The target is the GST C-terminal domain of the Escherichia coli disulfide-bond oxidoreductase YfcG: ETRERAATLQWLFWQVGGLGPMLGQNHHFNHAAPQTIPYAIERYQVETQRLYHVLNKRLENSPWLGGENYSIADIACWPWVNAWTRQRIDLAMYPAVKNWHERIRSRPATGQALLKAQLGDERSDS

The starting design is a 64-residue minibinder: MSAYEFIRELFIKAYEFIVETAKLEKRDKNDLLEVAKLALKNSKKYDDGFKKYLKEILELIKND

A model of the two together, with the target as the first chain:
């Protein structure tokens, strides 16, 4: 109906059908597969980098994925980006994504949800 | 552990975060629910492991 609602839905579809599944495969082949398969690791690394580039390009031109307002689209994408170290991504290569990640990380709700979902373990380097 | 089991655990944690954040931010998760339903409806294009993860994600979103 509005441009922001349409964009929000598009990025939700992007997360559900693209970002999540592909990053899940990246995590699997890097951290859980019973053997190292260089072809698979490289294939999903290339796809992960493409997805981060797409995200970075959007965020260069919009403060949030849906537009001017923080939305369910940002919430849906954020936890996947929050695991960037385990995906062998250098977040500094994606400055708009890095800024967006930090803005969301600083929100009180994000910290509370991380604790409840026990997602801190994916970022911990202890 | 199978690829499905590993990916399932990863997705459950991510979607628990998503649902809880939406709740705390007072965002309606109905759009996320409808998007997940559409992904599952088109799941015949996906392997069996991906189909199972979509079904579990859908149930997690429903069971706020």
């Amino acid at each position: 109906e509005t441009r922001e609602r349409a964009a929000t839905l598009q990025w939700l579809f992007w997360q559900v059908g693209g970002l999540g599944p592909m990053l899940g495969q990246n995590h699997h082949f890097n951290h859980a597969a019973p053997q190292t398969i260089p072809y698979a690791i490289e294939r999903y690394q290339v796809e992960t980098q493409r997805l981060y580039h797409v995200l970075n390009k959007r965020l260069e031109n919009s403060p949030w994925l849906g537009g001017e307002n923080y939305s369910i689209a940002d919430i849906a994408c954020w936890p996947w980006v929050n695991a960037w170290t385990r995906q062998r991504i250098d977040l500094a290569m994606y400055p708009a994504v890095k800024n967006w990640h930090e803005r969301i990380r600083s929100r009180p709700a994000t910290g509370q949800a991380l604790l409840k979902a026990q997602l801190g373990d994916e970022r911990s380097d202890s | 552990m199978s690829a499905y089991e590993f990916i399932r655990e990863l997705f459950i944690k991510a979607y628990e975060f998503i649902v809880e954040t939406a709740k705390l931010e007072k965002r309606d998760k109905n759009d996320l629910l409808e998007v997940a339903k559409l992904a599952l409806k088109n799941s015949k294009k996906y392997d069996d492991g991906f189909k199972k993860y979509l079904k579990e994600i859908l149930e997690l979103i429903k069971n706020d």

The site is mostly helical and largely nonpolar. The binder's first helix runs from target His28 past Trp80 and Ile75 to Ala109, with the target's charged Arg107 and Lys116 nearby. Its second helix lies against target Leu12, Phe13 and Val16, and its third reaches Pro21. All complexes here are modeled, so every binding outcome is a prediction rather than a measurement.

## Round 1: Positions 16 and 21

What follows from E16K+T21I, a charge reversal and a nonpolar replacement in the first helix? The score is about level, so the starting design remains the incumbent, our best so far. Binder Ile21 keeps threonine's contact with target Ile75 and adds Thr110 and Ala113, but binder Phe17 loses Thr110. Lys16 finds no lasting partner. Gains and losses may simply cancel.

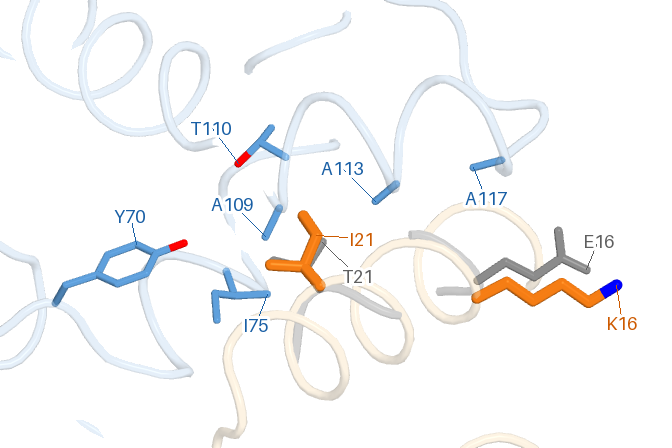
T21I and E16K, with old side chains gray, new ones orange, and target residues, including Ile75, Thr110 and Ala117, blue. Dashes in these pictures mark polar contacts in a single prediction; the text follows the consensus of the predictions, so the two can differ.

## Round 2: Position 18

Does moving a side-chain branch matter, as in I18L? It gives a poorer predicted binder, which is set aside. Binder Ile18 rests against target Ile75, Ala76 and Pro79, whereas leucine trades Pro79 for Ile72. Binder Tyr15 also loses its hydrogen bond to target Gln15. Since the isomers are similarly hydrophobic, shape is the likely cause.

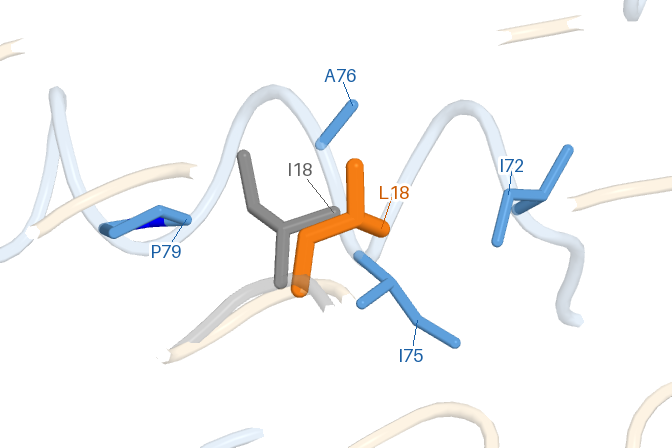
I18L beside target Ile72, Ile75, Ala76 and Pro79.

## Round 3: Positions 4, 16 and 39

How does Y4Q+E16K+A39L fare? It is superior by the score and becomes the incumbent. In the second helix, binder Ala39 only grazes target Val16, while Leu39 reaches both Phe13 and Val16. Binder Lys16 now meets target Ala117, and position 4 has no steady partner before or after. Fuller coverage of a nonpolar patch is a plausible explanation, though no substitution is tested alone.

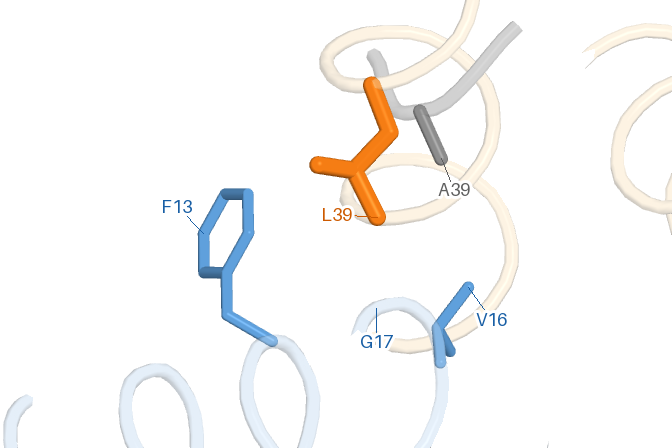
A39L with target Phe13, Val16 and Gly17.

## Round 4: Position 18

What about I18T, which keeps isoleucine's branching in a smaller, more polar residue? The result is inferior by the score, and Ile18 stays. Threonine still contacts target Ile75 and Ala76 but misses Pro79, as leucine does. Its hydroxyl probably suits these nonpolar neighbors poorly, and a new salt bridge from binder Lys13 to target Glu122 does not make up the difference.

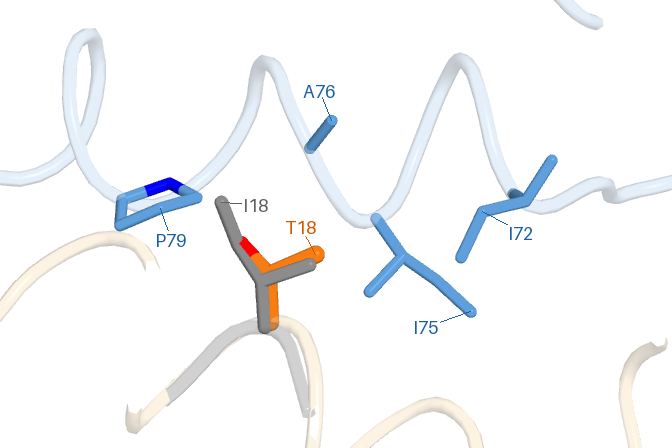
I18T among target Ile72, Ile75, Ala76 and Pro79.

## Round 5: Positions 17, 20 and 22

What happens to the first helix with F17I+E20Q+A22Y? This is a far poorer predicted binder, and it is discarded. It cannot be placed reliably on the target, so its new contacts are unknown. In the incumbent, Phe17 nestles among target Trp78, Pro79, Thr110, Ala113, Leu114 and Leu119, while Glu20 lies against Ala113 and Lys116. Losing the ring or the charge could hurt, as could a bulky Tyr22 where alanine skims target Ile72 and Ile75.

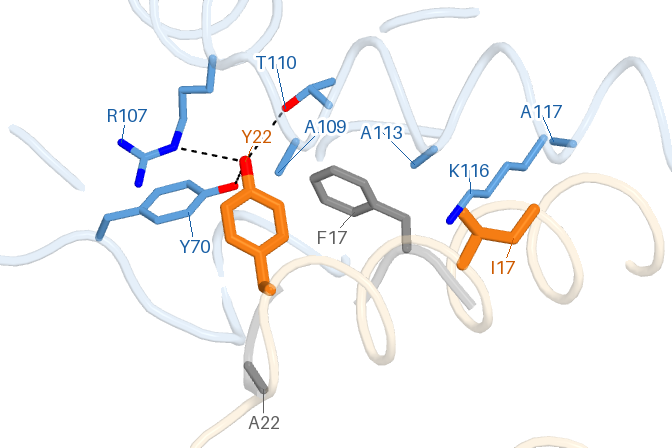
F17I and A22Y, with the old binder overlaid on the new pose, near target Tyr70, Thr110, Ala113 and Lys116.

## Round 6: Position 27

What does R27I do in the loop after the first helix? It yields a better predicted binder, the new incumbent. Binder Arg27 touches target Ile75 and hydrogen-bonds to the backbone of Tyr70, but sits near the similarly positive Arg107. Isoleucine gives up that bond and fits against target Tyr70, Ser71, Ile72 and Ile75. Relief of repulsion and broader packing probably both contribute.

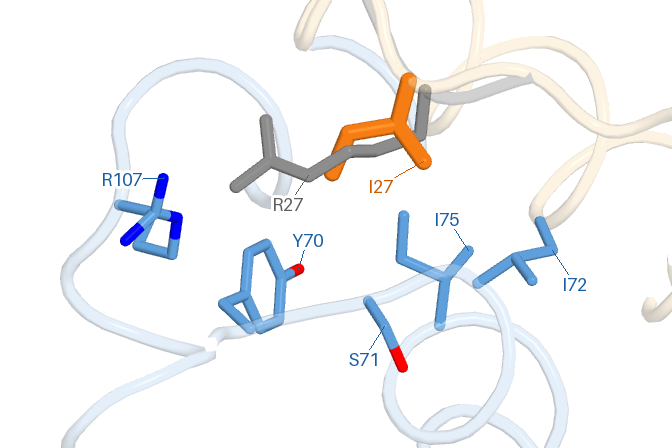
R27I with target Tyr70, Ser71, Ile72, Ile75 and Arg107.

## Round 7: Position 18

Does I18T behave differently alongside the new loop? This time it is slightly inferior by the score, and the incumbent holds. Threonine again keeps target Ile75 and Ala76 while losing Pro79, and binder Glu20 loses its salt bridge to target Lys116. Every replacement here forfeits Pro79, suggesting that this contact matters.

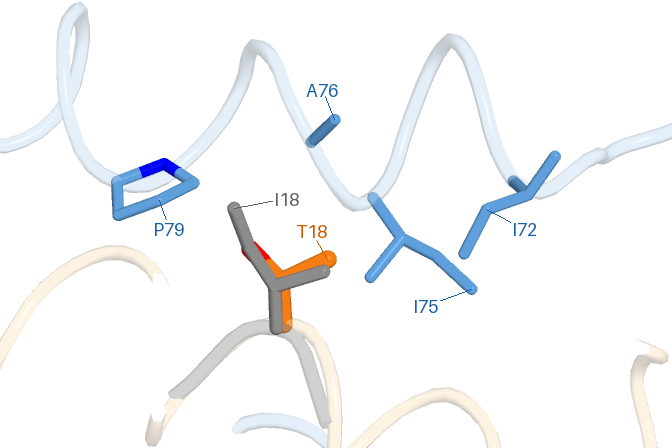
I18T facing target Ile72, Ile75, Ala76 and Pro79.

## Round 8: Position 24

How does another isomer swap, L24I, play out near the end of the first helix? The score hardly moves, and Leu24 is retained. Either side chain lies against target Ala109 and Gln112, so this spot appears less demanding about shape than binder position 18.

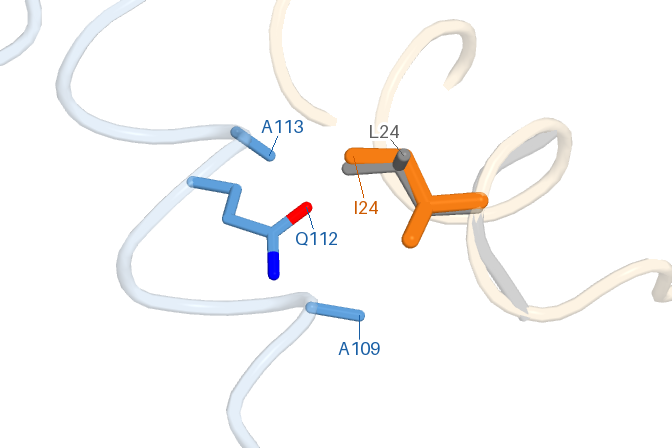
L24I beside target Ala109, Gln112 and Ala113.

## Round 9: Positions 13 and 32

What should we expect of K13D+L32M? The pair is far inferior by the score and is dropped. Binder Asp13 touches target Leu119 as lysine does, and Met32, in the second helix, keeps target Leu12 and adds Ala76. Elsewhere, binder Phe17 loses target Leu119, and binder Tyr53 loses its hydrogen bond to the backbone of target Val16. Aspartate may be unwelcome near the target's acidic tail, but the contacts do not explain so large a fall.

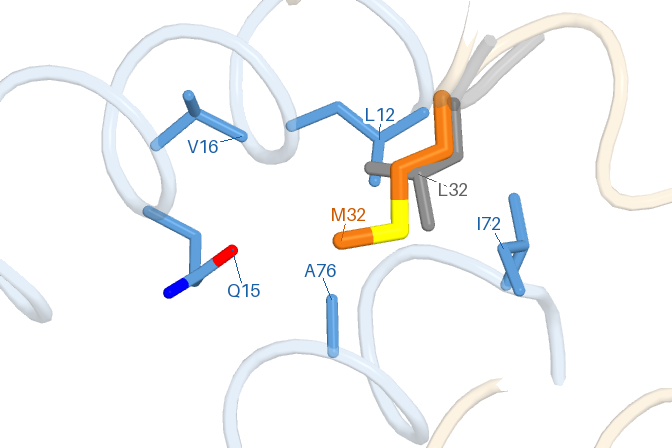
L32M with target Leu12, Val16, Ile72 and Ala76.

## Round 10: Positions 6 and 38

Where does F6K+L38I take the design? It produces a better predicted binder, and both substitutions are carried forward. Early in the first helix, binder Phe6 contacts target His27, His28 and Ala32, whereas Lys6 keeps only Ala32. In the second helix, Ile38 meets target Phe13 just as leucine does. Lysine may suit the edge of the interface, or isoleucine may fit more snugly, but the contacts offer no clear reason.

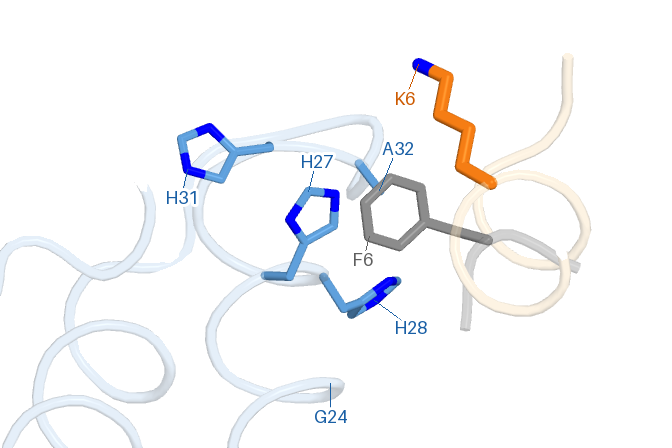
F6K near target His27, His28, His31 and Ala32.

## Round 11: Position 11

What comes of exchanging a ring for a flexible chain with F11M? By the score the variant is inferior, so Phe11 remains. That binder ring covers target Gly20, Pro21, Gly24 and Trp80. Methionine merely brushes Trp80, and neighboring binder Leu10 loses Trp80 as well. Glycines leave the target helix's backbone exposed, a surface that a broad, flat ring probably covers better.

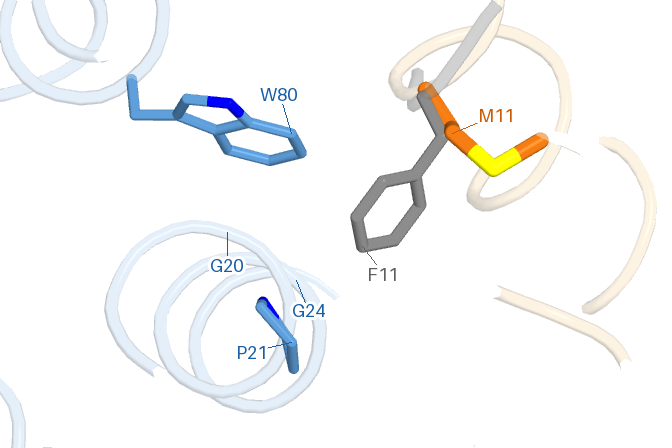
F11M against target Gly20, Pro21, Gly24 and Trp80.

## Round 12: Positions 14 to 16

How does the middle of the first helix respond to A14T+Y15F+K16E? A poorer predicted binder results, leaving the incumbent in place. Binder Thr14 adds target Pro79 to alanine's contact with Trp80. Phe15 lacks the hydroxyl that bonds to target Gln15, and Glu16 scarcely reaches Ala117. Binder Phe11 also loses target Gly20, Pro21 and Gly24, perhaps because added bulk at position 14 shifts the helix. Any of the three could be responsible.

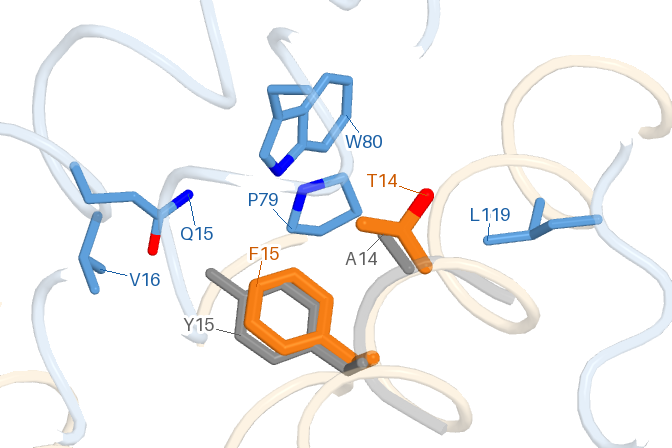
A14T and Y15F with target Gln15, Val16, Pro79 and Trp80.

## Round 13: Positions 25, 28 and 35

What is the effect of E25Y+D28L+V35L, in and around the loop? The design is far inferior by the score and goes no further. Binder Tyr25 replaces glutamate's salt bridge to target Arg107 with packing and a hydrogen bond, while Leu28 has no steady partner. Leu35 keeps target Leu12 but loses valine's contacts with Phe13 and Val16, and binder Ile27 loses target Tyr70 and Ile72. Lost charge pairing and disturbed packing may combine here.

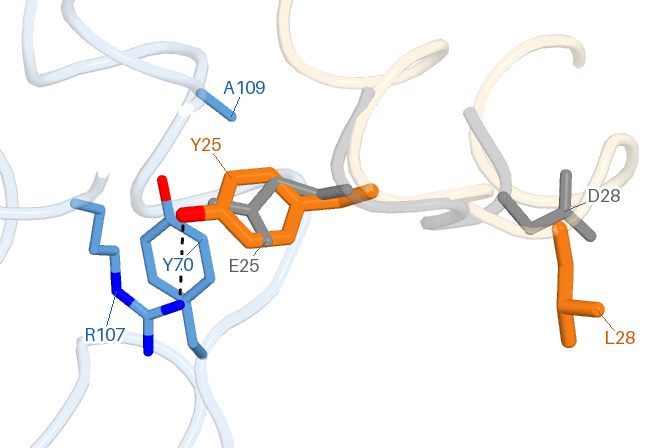
E25Y and D28L with target Tyr70, Arg107 and Ala109.

## Round 14: Position 24

Does L24I matter now that the binder carries Lys6 and Ile38? The two designs are comparable by the score, so the incumbent stands. Isoleucine keeps target Ala109 and Gln112 and adds Ala113. As in round 1, an extra contact need not improve predicted binding.

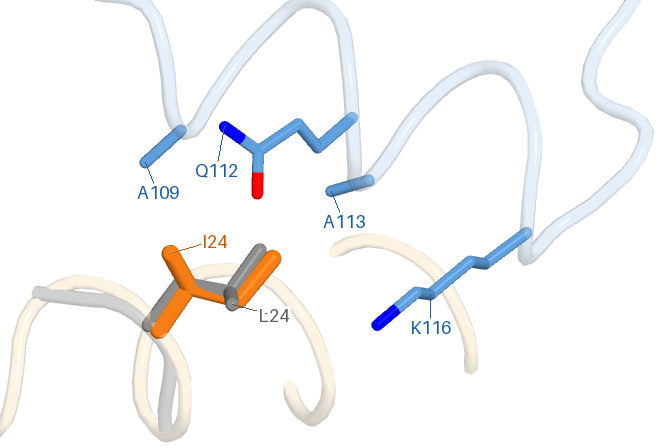
L24I alongside target Ala109, Gln112, Ala113 and Lys116.

## The resulting design

The overall best carries Y4Q+F6K+E16K+R27I+L38I+A39L and is a far better predicted binder than the start, with a confidently modeled interface: MSAQEKIRELFIKAYKFIVETAKLEKIDKNDLLEVAKILLKNSKKYDDGFKKYLKEILELIKND

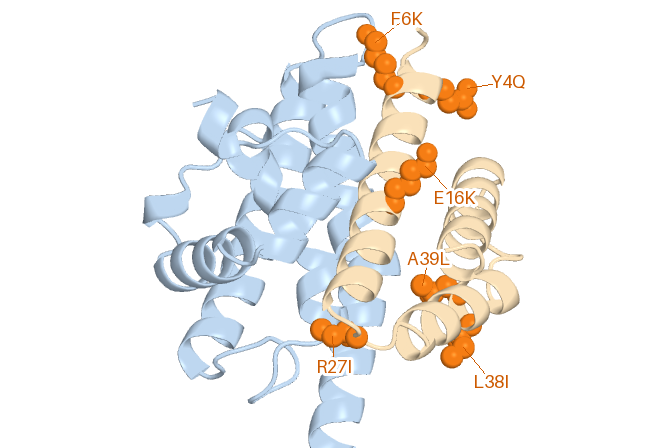
The whole final complex, with the target pale blue, the binder pale orange, and side chains that differ from the start as orange spheres.

What, then, does this target want? The predictions favor a first helix with closely fitted nonpolar side chains: a ring at binder position 11 over target Gly20, Pro21 and Gly24, and isoleucine at 18 reaching Pro79. They also favor isoleucine over arginine at binder position 27, near target Arg107. Position 24 accepts leucine or isoleucine.

Evidence from combined substitutions is less certain. It supports binder Phe17 beside target Trp78, a small Ala14 against Trp80, and binder Val35 and Leu39 on the target's Phe13 and Val16 patch. Among polar contacts, it supports keeping binder Tyr15, Glu20 and Glu25 paired with target Gln15, Lys116 and Arg107, respectively.

The predictions argue against methionine at binder position 11, leucine or threonine at 18 and, more tentatively, aspartate at 13. Added bulk appears useful only where it preserves the packing and charge pairs around it.